Side-chain changes in a minibinder against a universal stress protein

The starting design was a 65-residue helical minibinder that sat against a largely helical patch on a universal stress protein from Betaproteobacteria. All structures and binding effects here were computed, not measured.

Target sequence: MSTYHQILVPVDGSPTSQKALDEAIRLAQLTGARLRLVHVVDELSYVNGFEPAMNYLNEIIPLMREAGEKLLAHERQKALDKGVEVDSVLIVEGPGRICDHVAEQARHVKADLIVVGSHGRRGIGRVLLGSDAEQIVRHAPVPVLVVRGGEAAA

Starting design: SDEGEMRALLELLLLMLQNGILNAKLIDRIERRMEELTRRMGYISEDMEKGLRVIKELREKIAAQ

Predicted structure:
């Protein structure tokens, strides 16, 4: 039917995520689509309510926000260097799964494709699809392209 | 519990590693707390062993800057 117009790309800085972004950039070059990059900082998943741990978390949250902004700036530049229109969003609000935030962003920007890496870490490469990627696929309101990582290029 | 807090501190170290948070003073404070918990527990837990590996990796990244 028609070509892609708005592609949503979850990024987390991992090698698999970077490969997914590279594929999304290539698709955007071929179709004229624009990209939105989304990074979710998930602090609440790691907090169990222990007072000493909360003190450290409160010190870490601003650093995670700063790191997330730097990550997104770097990844946007990769797309800009290739002549691809791109914007980004950093999500630091606590409640909700990563997949819920991704689905909400897809609806918000009227994405017609989500491009996601299969894993965040290569150490779990024997599992075909990491839990975050699986949930994104299950809850996506649009088609999802899953990009596998951890394998050497032929 | 001490085991629960140990696990929470491990998760914080993993967050730091995943997000590239290279802060030597914070790493030192977390390590000291984990060592205190280990003394109170009376044994070296799997979470403590994993935590030390993550701390080593974080410190290597700081040295490589």
């Amino acid at each position: 039917m028609s070509t892609y117009h708005q592609i949503l790309v979850p990024v987390d800085g991992s090698p698999t995520s970077q490969k997914a972004l590279d594929e999304a950039i290539r698709l955007a070059q071929l179709t004229g689509a624009r990209l939105r990059l989304v990074h979710v900082v998930d602090e609440l998943s790691y907090v169990n309510g222990f007072e000493p741990a909360m003190n450290y978390l409160n010190e870490i949250i601003p650093l995670m926000r700063e790191a997330g902004e730097k990550l997104l700036a770097h990844e946007r530049q990769k797309a800009l260097d290739k002549g691809v229109e791109v914007d980004s969003v950093l999500i630091v609000e606590g409640p909700g799964r990563i997949c819920d935030h991704v689905a909400e962003q897809a609806r918000h920007v009227k994405a017609d494709l989500i491009v996601v890496g299969s894993h965040g870490r290569r150490g779990i490469g024997r599992v075909l699809l990491g839990s975050d990627a699986e949930q994104i696929v299950r809850h996506a309101p649009v088609p999802v392209l899953v990009v596998r990582g951890g394998e050497a290029a032929a | 519990s001490d085991e629960g807090e140990m696990r929470a501190l491990l998760e914080l170290l993993l967050l730091m590693l995943q997000n590239g948070i290279l802060n030597a003073k914070l790493i030192d404070r977390i390590e000291r707390r984990m060592e205190e918990l280990t003394r109170r527990m009376g044994y070296i837990s799997e979470d403590m062993e994993k935590g030390l590996r993550v701390i080593k990796e974080l410190r290597e990244k700081i040295a490589a800057q």

The binder's first helix laid Leu9, Leu12, Leu15, Met16 and Asn19 along a hydrophobic strip formed by target Ala53, Tyr56, Leu57, Ile60 and Met64. Ile21 joined them from the following loop. From the second helix, Leu26, Arg29 and Ile30 gathered around target Tyr56, and Arg29 formed a salt bridge with target Glu59. Each round mutated the best binder so far, called the parent, and was compared with it.

Round 1. Ile21Leu changed the loop residue that rested against target Leu63 and Met64. Predicted affinity was lower, so Ile21 stayed. The variant could not be placed reliably on the target, leaving its contacts unknown. Leucine is as large as isoleucine but branches farther from the backbone, so shape probably mattered here.

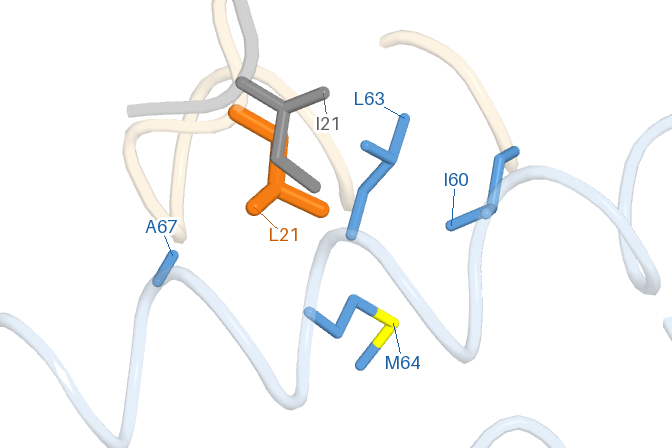
Ile21Leu near target Ile60, Leu63 and Met64, with the old side chain in gray, the new one in orange and target residues in blue. Throughout, dashed lines are the polar contacts of just the one model drawn; the description keeps to bonds found in a majority of the models.

Round 2. Ala8His and Met16Asn were made together in the first helix, where Ala8 grazed target Phe50 and Ala53, and Met16 lay on target Ile60. The pair was predicted to weaken binding and was dropped. No dependable model of the complex emerged. Histidine may have crowded a small space, or asparagine may have suited the hydrophobic strip poorly.

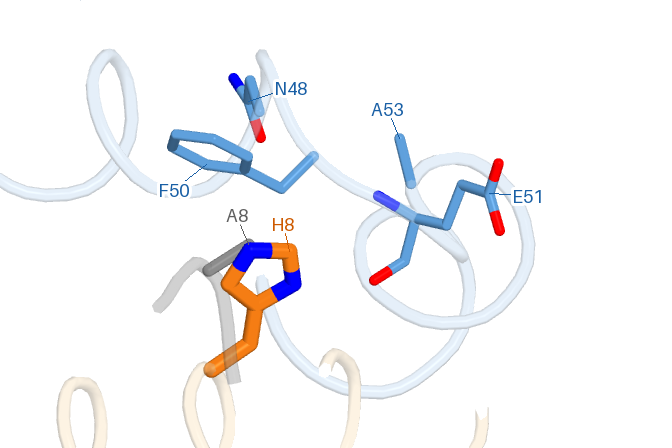
Ala8His beside target Asn48, Phe50, Glu51 and Ala53.

Round 3. Glu5Arg came with Arg33Asn. Binder Glu5 had leaned on target Phe50 and Pro52, while Arg33 only brushed target Pro52 and Tyr56. This variant was expected to be a weaker binder, and the parent stood. Its placement was uncertain. Reversing a charge near a helix's amino end, where acidic residues are usually favorable, could have contributed, as could asparagine's low helix propensity.

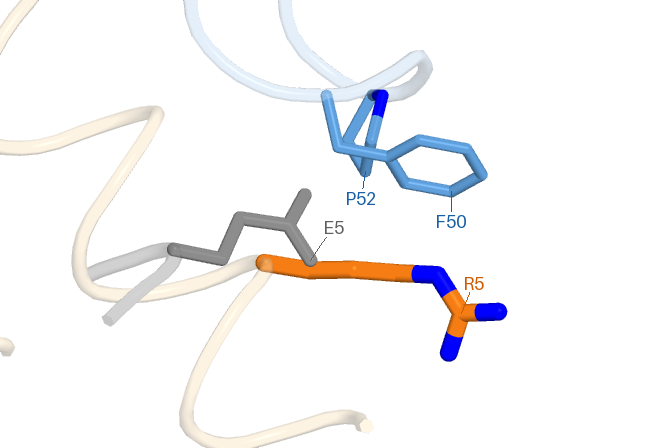
Glu5Arg with target Phe50 and Pro52.

Round 4. Leu12Ile altered the middle of the interface, where the leucine touched target Ala53, Tyr56, Leu57 and Ile60. Predicted affinity was higher, and this became the parent. Ile12 kept target Ala53 and Tyr56 and reached Val47 in place of Leu57 and Ile60, while binder Leu26 also lost target Ile60. The gain therefore seemed to reflect a better fit rather than more extensive contact.

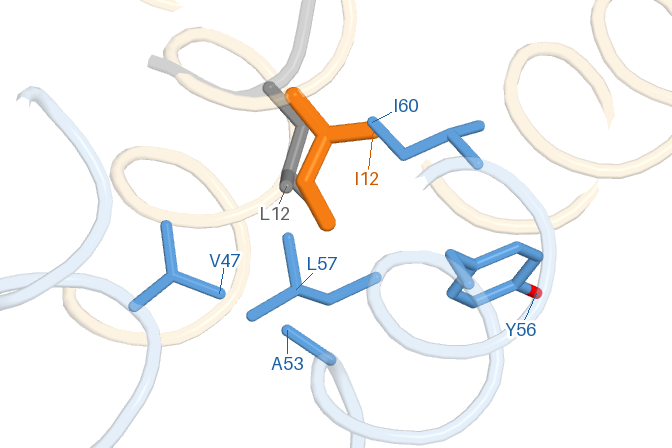
Leu12Ile among target Val47, Ala53, Tyr56, Leu57 and Ile60.

Round 5. Glu5Gln was paired with Leu15Met. In the new parent, Glu5 touched target Pro52, and Leu15 nestled among target Leu44, Ile60 and Met64. The mutations were predicted to weaken binding greatly, and neither was kept. With no trustworthy bound structure, the cause stayed open between losing the negative charge and exchanging leucine for a more flexible chain.

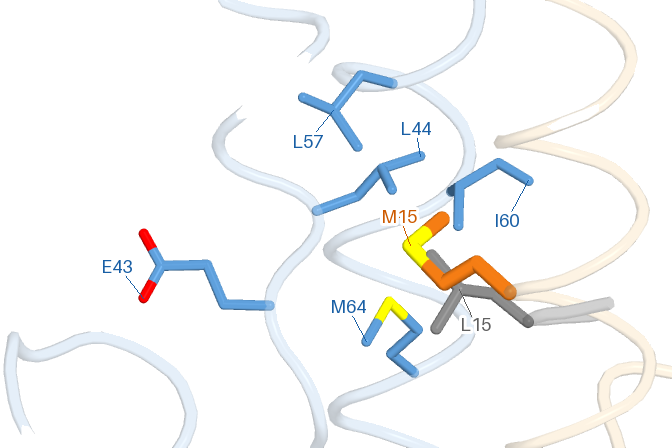
Leu15Met near target Leu44, Ile60 and Met64.

Round 6. Glu5Arg returned, this time with Arg33Met. The glutamate lay against target Pro52, and the arginine skimmed target Tyr56. Predicted affinity was far lower, leaving the parent in place. The variant's binding position was unresolved. Every variant that replaced Glu5 had fared worse, which suggested that the glutamate was useful, although each had carried a second mutation.

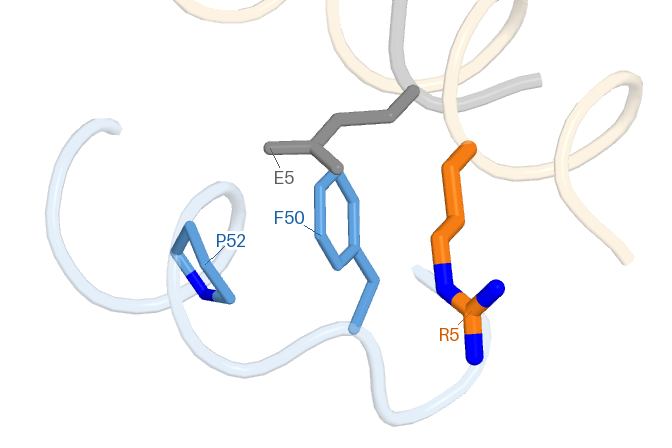
Glu5Arg next to target Phe50 and Pro52.

Round 7. Leu15Phe and Asn23Tyr put aromatic rings in the first helix and the loop. Leu15 had contacted target Leu44, Ile60 and Met64, whereas Asn23 had scarcely met target Leu63. The result was expected to be a weaker binder and was set aside. Phe15 traded target Leu44 for Val41, and Tyr23 only grazed target Glu59. Binder Gln18 lost a backbone hydrogen bond to target Arg121, and binder Ile21 lost target Met64, so the added bulk may have displaced its neighbors.

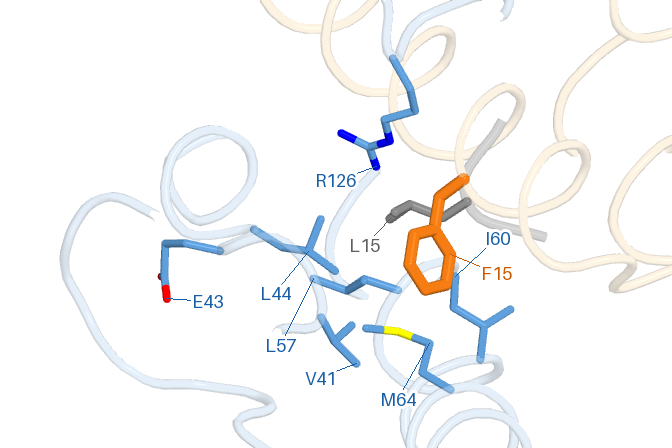
Leu15Phe with target Val41, Leu44, Ile60 and Met64.

Round 8. Arg29Phe replaced the second-helix residue that lay against target Tyr56 and paired with target Glu59. This mutation alone was predicted to weaken binding sharply, so Arg29 remained. The new contacts could not be established. A phenyl ring might still pack against tyrosine, but it cannot form a salt bridge, making the missing charge a likely cause.

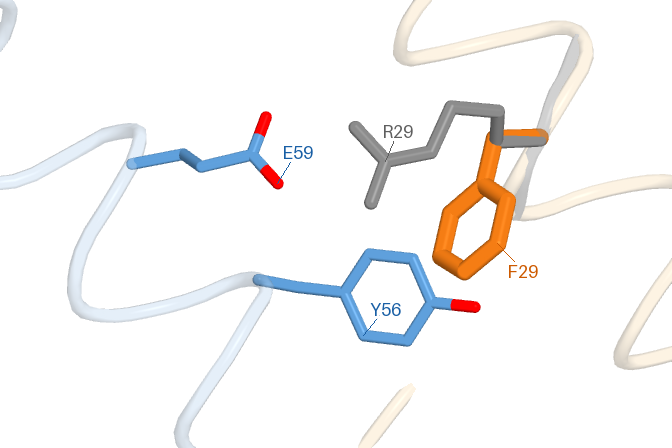
Arg29Phe, laid onto the parent's pose, beside target Tyr56 and Glu59.

Round 9. Gln18Arg changed a residue near the end of the first helix that touched target Arg121 and made a backbone hydrogen bond to it. Predicted affinity was essentially unchanged, and Gln18 was retained. Arg18 preserved that bond and added a salt bridge to target Asp42, but it also came close to target Arg122. Attraction and repulsion may have cancelled on this mixed-charge surface.

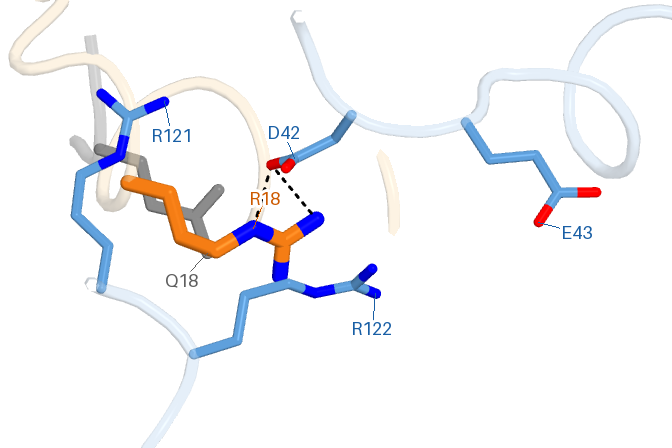
Gln18Arg among target Asp42, Glu43, Arg121 and Arg122.

Round 10. Leu9Asn and Glu11Tyr changed first-helix residues that had, respectively, rested on target Tyr56 and just reached target Val47. The variant was expected to be a stronger binder, and both mutations were carried forward. Tyr11 lay against target Leu44 and Tyr46, while Asn9 made only glancing contact with target Ala53 and Tyr56. Binder Ile12 also gained target Leu57, and binder Ile21 gained target Ile60. The new aromatic packing was a plausible contributor, but neither mutation was tested alone.

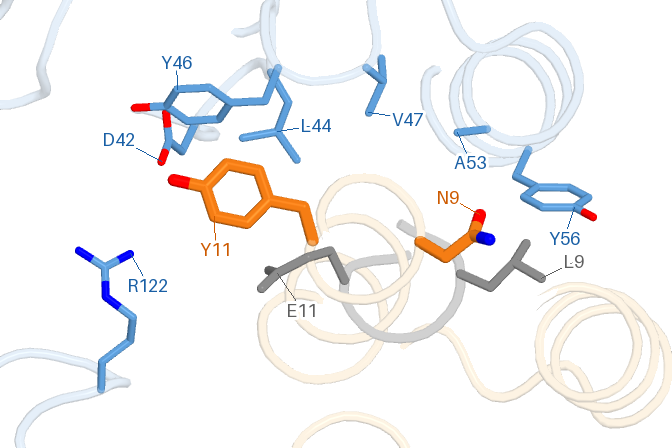
Glu11Tyr and Leu9Asn with target Leu44, Tyr46, Val47, Ala53 and Tyr56.

Round 11. Asn9Phe enlarged the side chain that now only skimmed target Ala53 and Tyr56. Predicted affinity came out lower, and Asn9 stayed. Phe9 did settle against both residues, but binder Ile12 exchanged target Tyr56 for Ala53, and binder Ile21 lost target Ile60. Although binder Arg33 gained contact with target Tyr56, the ring may have made room for itself at the expense of more useful central packing.

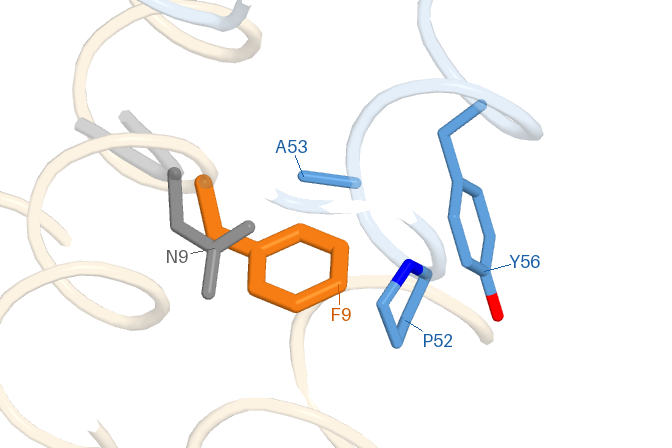
Asn9Phe beside target Pro52, Ala53 and Tyr56.

Round 12. Asn19Ile was combined with Arg29Lys. Asn19 had touched target Met64, and Arg29 had engaged target Tyr56 and Glu59. A much weaker binder was predicted, and both were discarded. No reliable complex was available to explain this. Lysine keeps the charge but lacks arginine's reach and flat guanidinium group, which may have mattered, though Ile19 could equally have been responsible.

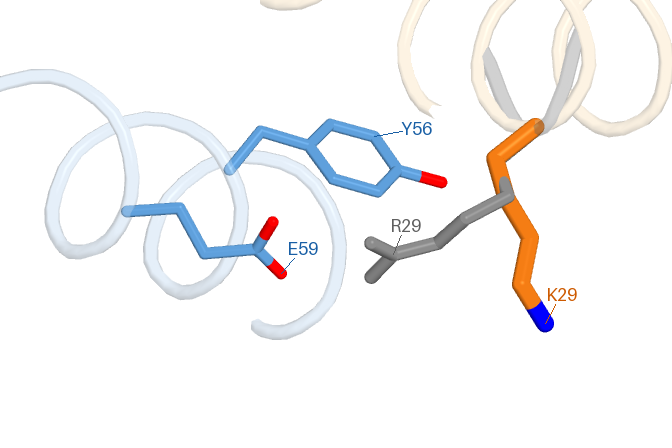
Arg29Lys, superimposed on the parent's pose, near target Tyr56 and Glu59.

Round 13. Asn19Tyr was made alone, at the end of the first helix where the asparagine met target Met64. Predicted affinity was far lower, and the parent was kept. Tyr19 nevertheless hydrogen-bonded to target His39 and Arg121 and lay against Val41, Met64 and Ala67. Meanwhile, binder Ile12 lost target Leu57, and binder Leu15 lost target Ile60. Accommodating the ring may have loosened the middle of the helix against the hydrophobic strip.

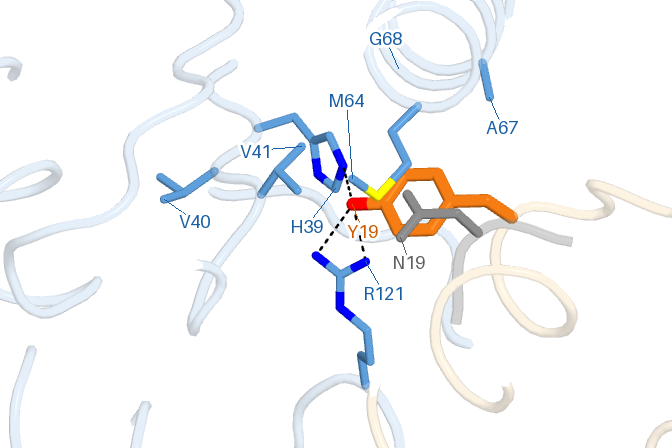
Asn19Tyr among target His39, Val41, Met64, Ala67 and Arg121.

Round 14. Tyr11Thr and Asn19Tyr were introduced together. In the parent, Tyr11 rested on target Leu44 and Tyr46, and Asn19 on target Met64. The pair was predicted to strengthen binding greatly and gave the new parent. Thr11 contacted target Glu43, Tyr46 and Val47, while Tyr19 hydrogen-bonded to target His39 and touched Val41, Met64 and Ala67. Binder Leu15 again lost target Ile60, and binder Glu5 and Ala8 also shed contacts, but Ile12 held on to target Leu57. Only position 11 differed from the previous variant, so threonine was much preferred there when Tyr19 was present. Perhaps the helix could not seat well with both rings. Thr11 was never tried without Tyr19, so the tyrosine's own share remained unknown.

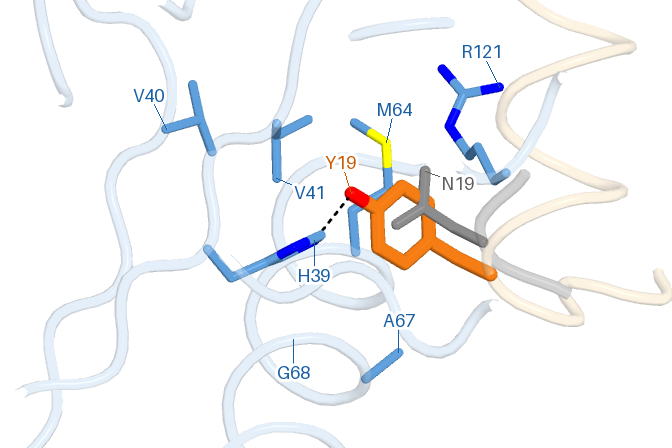
Asn19Tyr with target His39, Val41, Met64, Ala67 and Arg121 around it.

Round 15. Thr11Ile changed the residue lying against target Glu43, Tyr46 and Val47. Predicted affinity was about the same, so Thr11 stayed. Ile11 kept target Tyr46 and Val47 but not Glu43, while binder Glu5 and Ala8 regained target Pro52 and Val47, respectively. Threonine and isoleucine both branch close to the backbone, so that shape may have counted for more than the hydroxyl.

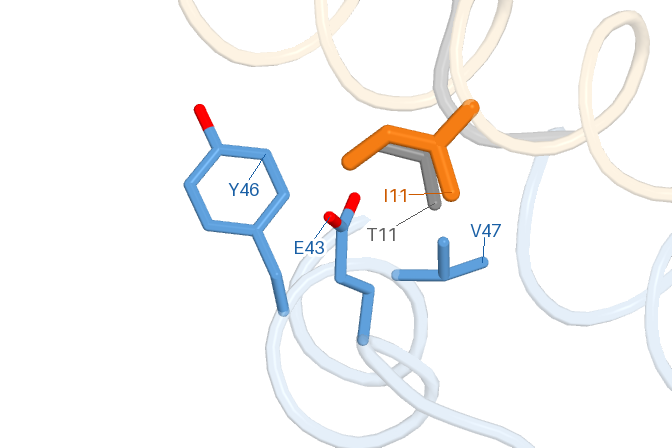
Thr11Ile beside target Glu43, Tyr46 and Val47.

Round 16. Leu15Ile moved the branch point of a side chain that now rested on target Met64. The variant was expected to be a far weaker binder and was not kept. Ile15 touched target Glu43, Ile60 and Met64, but binder Tyr19 lost its packing against target His39. A shift in the helix's seating was possible, though the contacts did not clearly explain so large a drop.

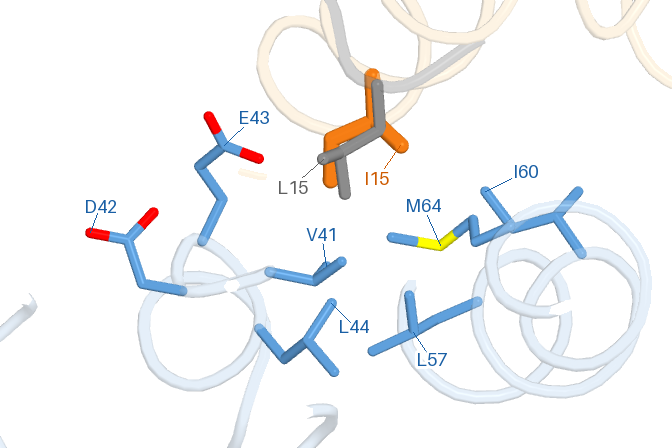
Leu15Ile near target Glu43, Ile60 and Met64.

The best design overall came from round 14. It differed from the start by Leu9Asn, Glu11Thr, Leu12Ile and Asn19Tyr, had far higher predicted affinity, and was modelled on the target with confidence.

Final design: SDEGEMRANLTILLLMLQYGILNAKLIDRIERRMEELTRRMGYISEDMEKGLRVIKELREKIAAQ

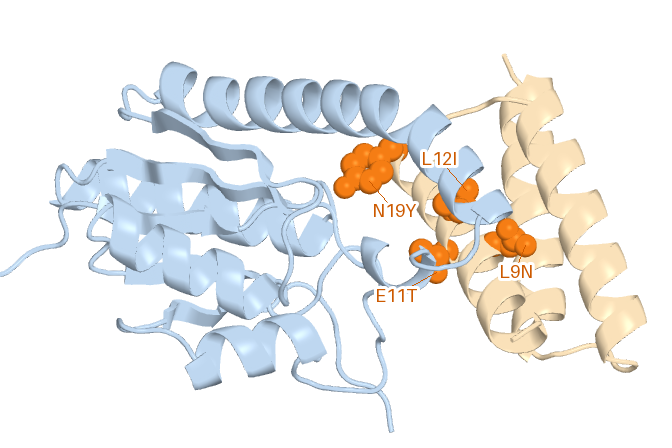
The whole final complex, with the target in pale blue, the binder in pale orange and side chains that differ from the start as orange spheres.

For this target, the predictions favored closely fitted aliphatic side chains along the hydrophobic strip: binder Ile12 against target Val47, Tyr56 and Leu57, binder Leu15 against target Met64, and binder Ile21 against target Ile60 and Leu63. Leucine and isoleucine were not interchangeable at any of these positions. They also favored Arg29 beside target Tyr56 and Glu59, and Tyr19 reaching target His39, provided that binder position 11 held threonine or isoleucine rather than tyrosine. Binder Glu5 and Met16 looked worth keeping, though only paired mutations tested them.

The changes to avoid, by these predictions, were phenylalanine at binder positions 9 and 29, probably also at 15, and tyrosines at both 11 and 19. A salt bridge added next to a like charge brought no predicted benefit, and new local contacts often failed to help when packing elsewhere was disturbed.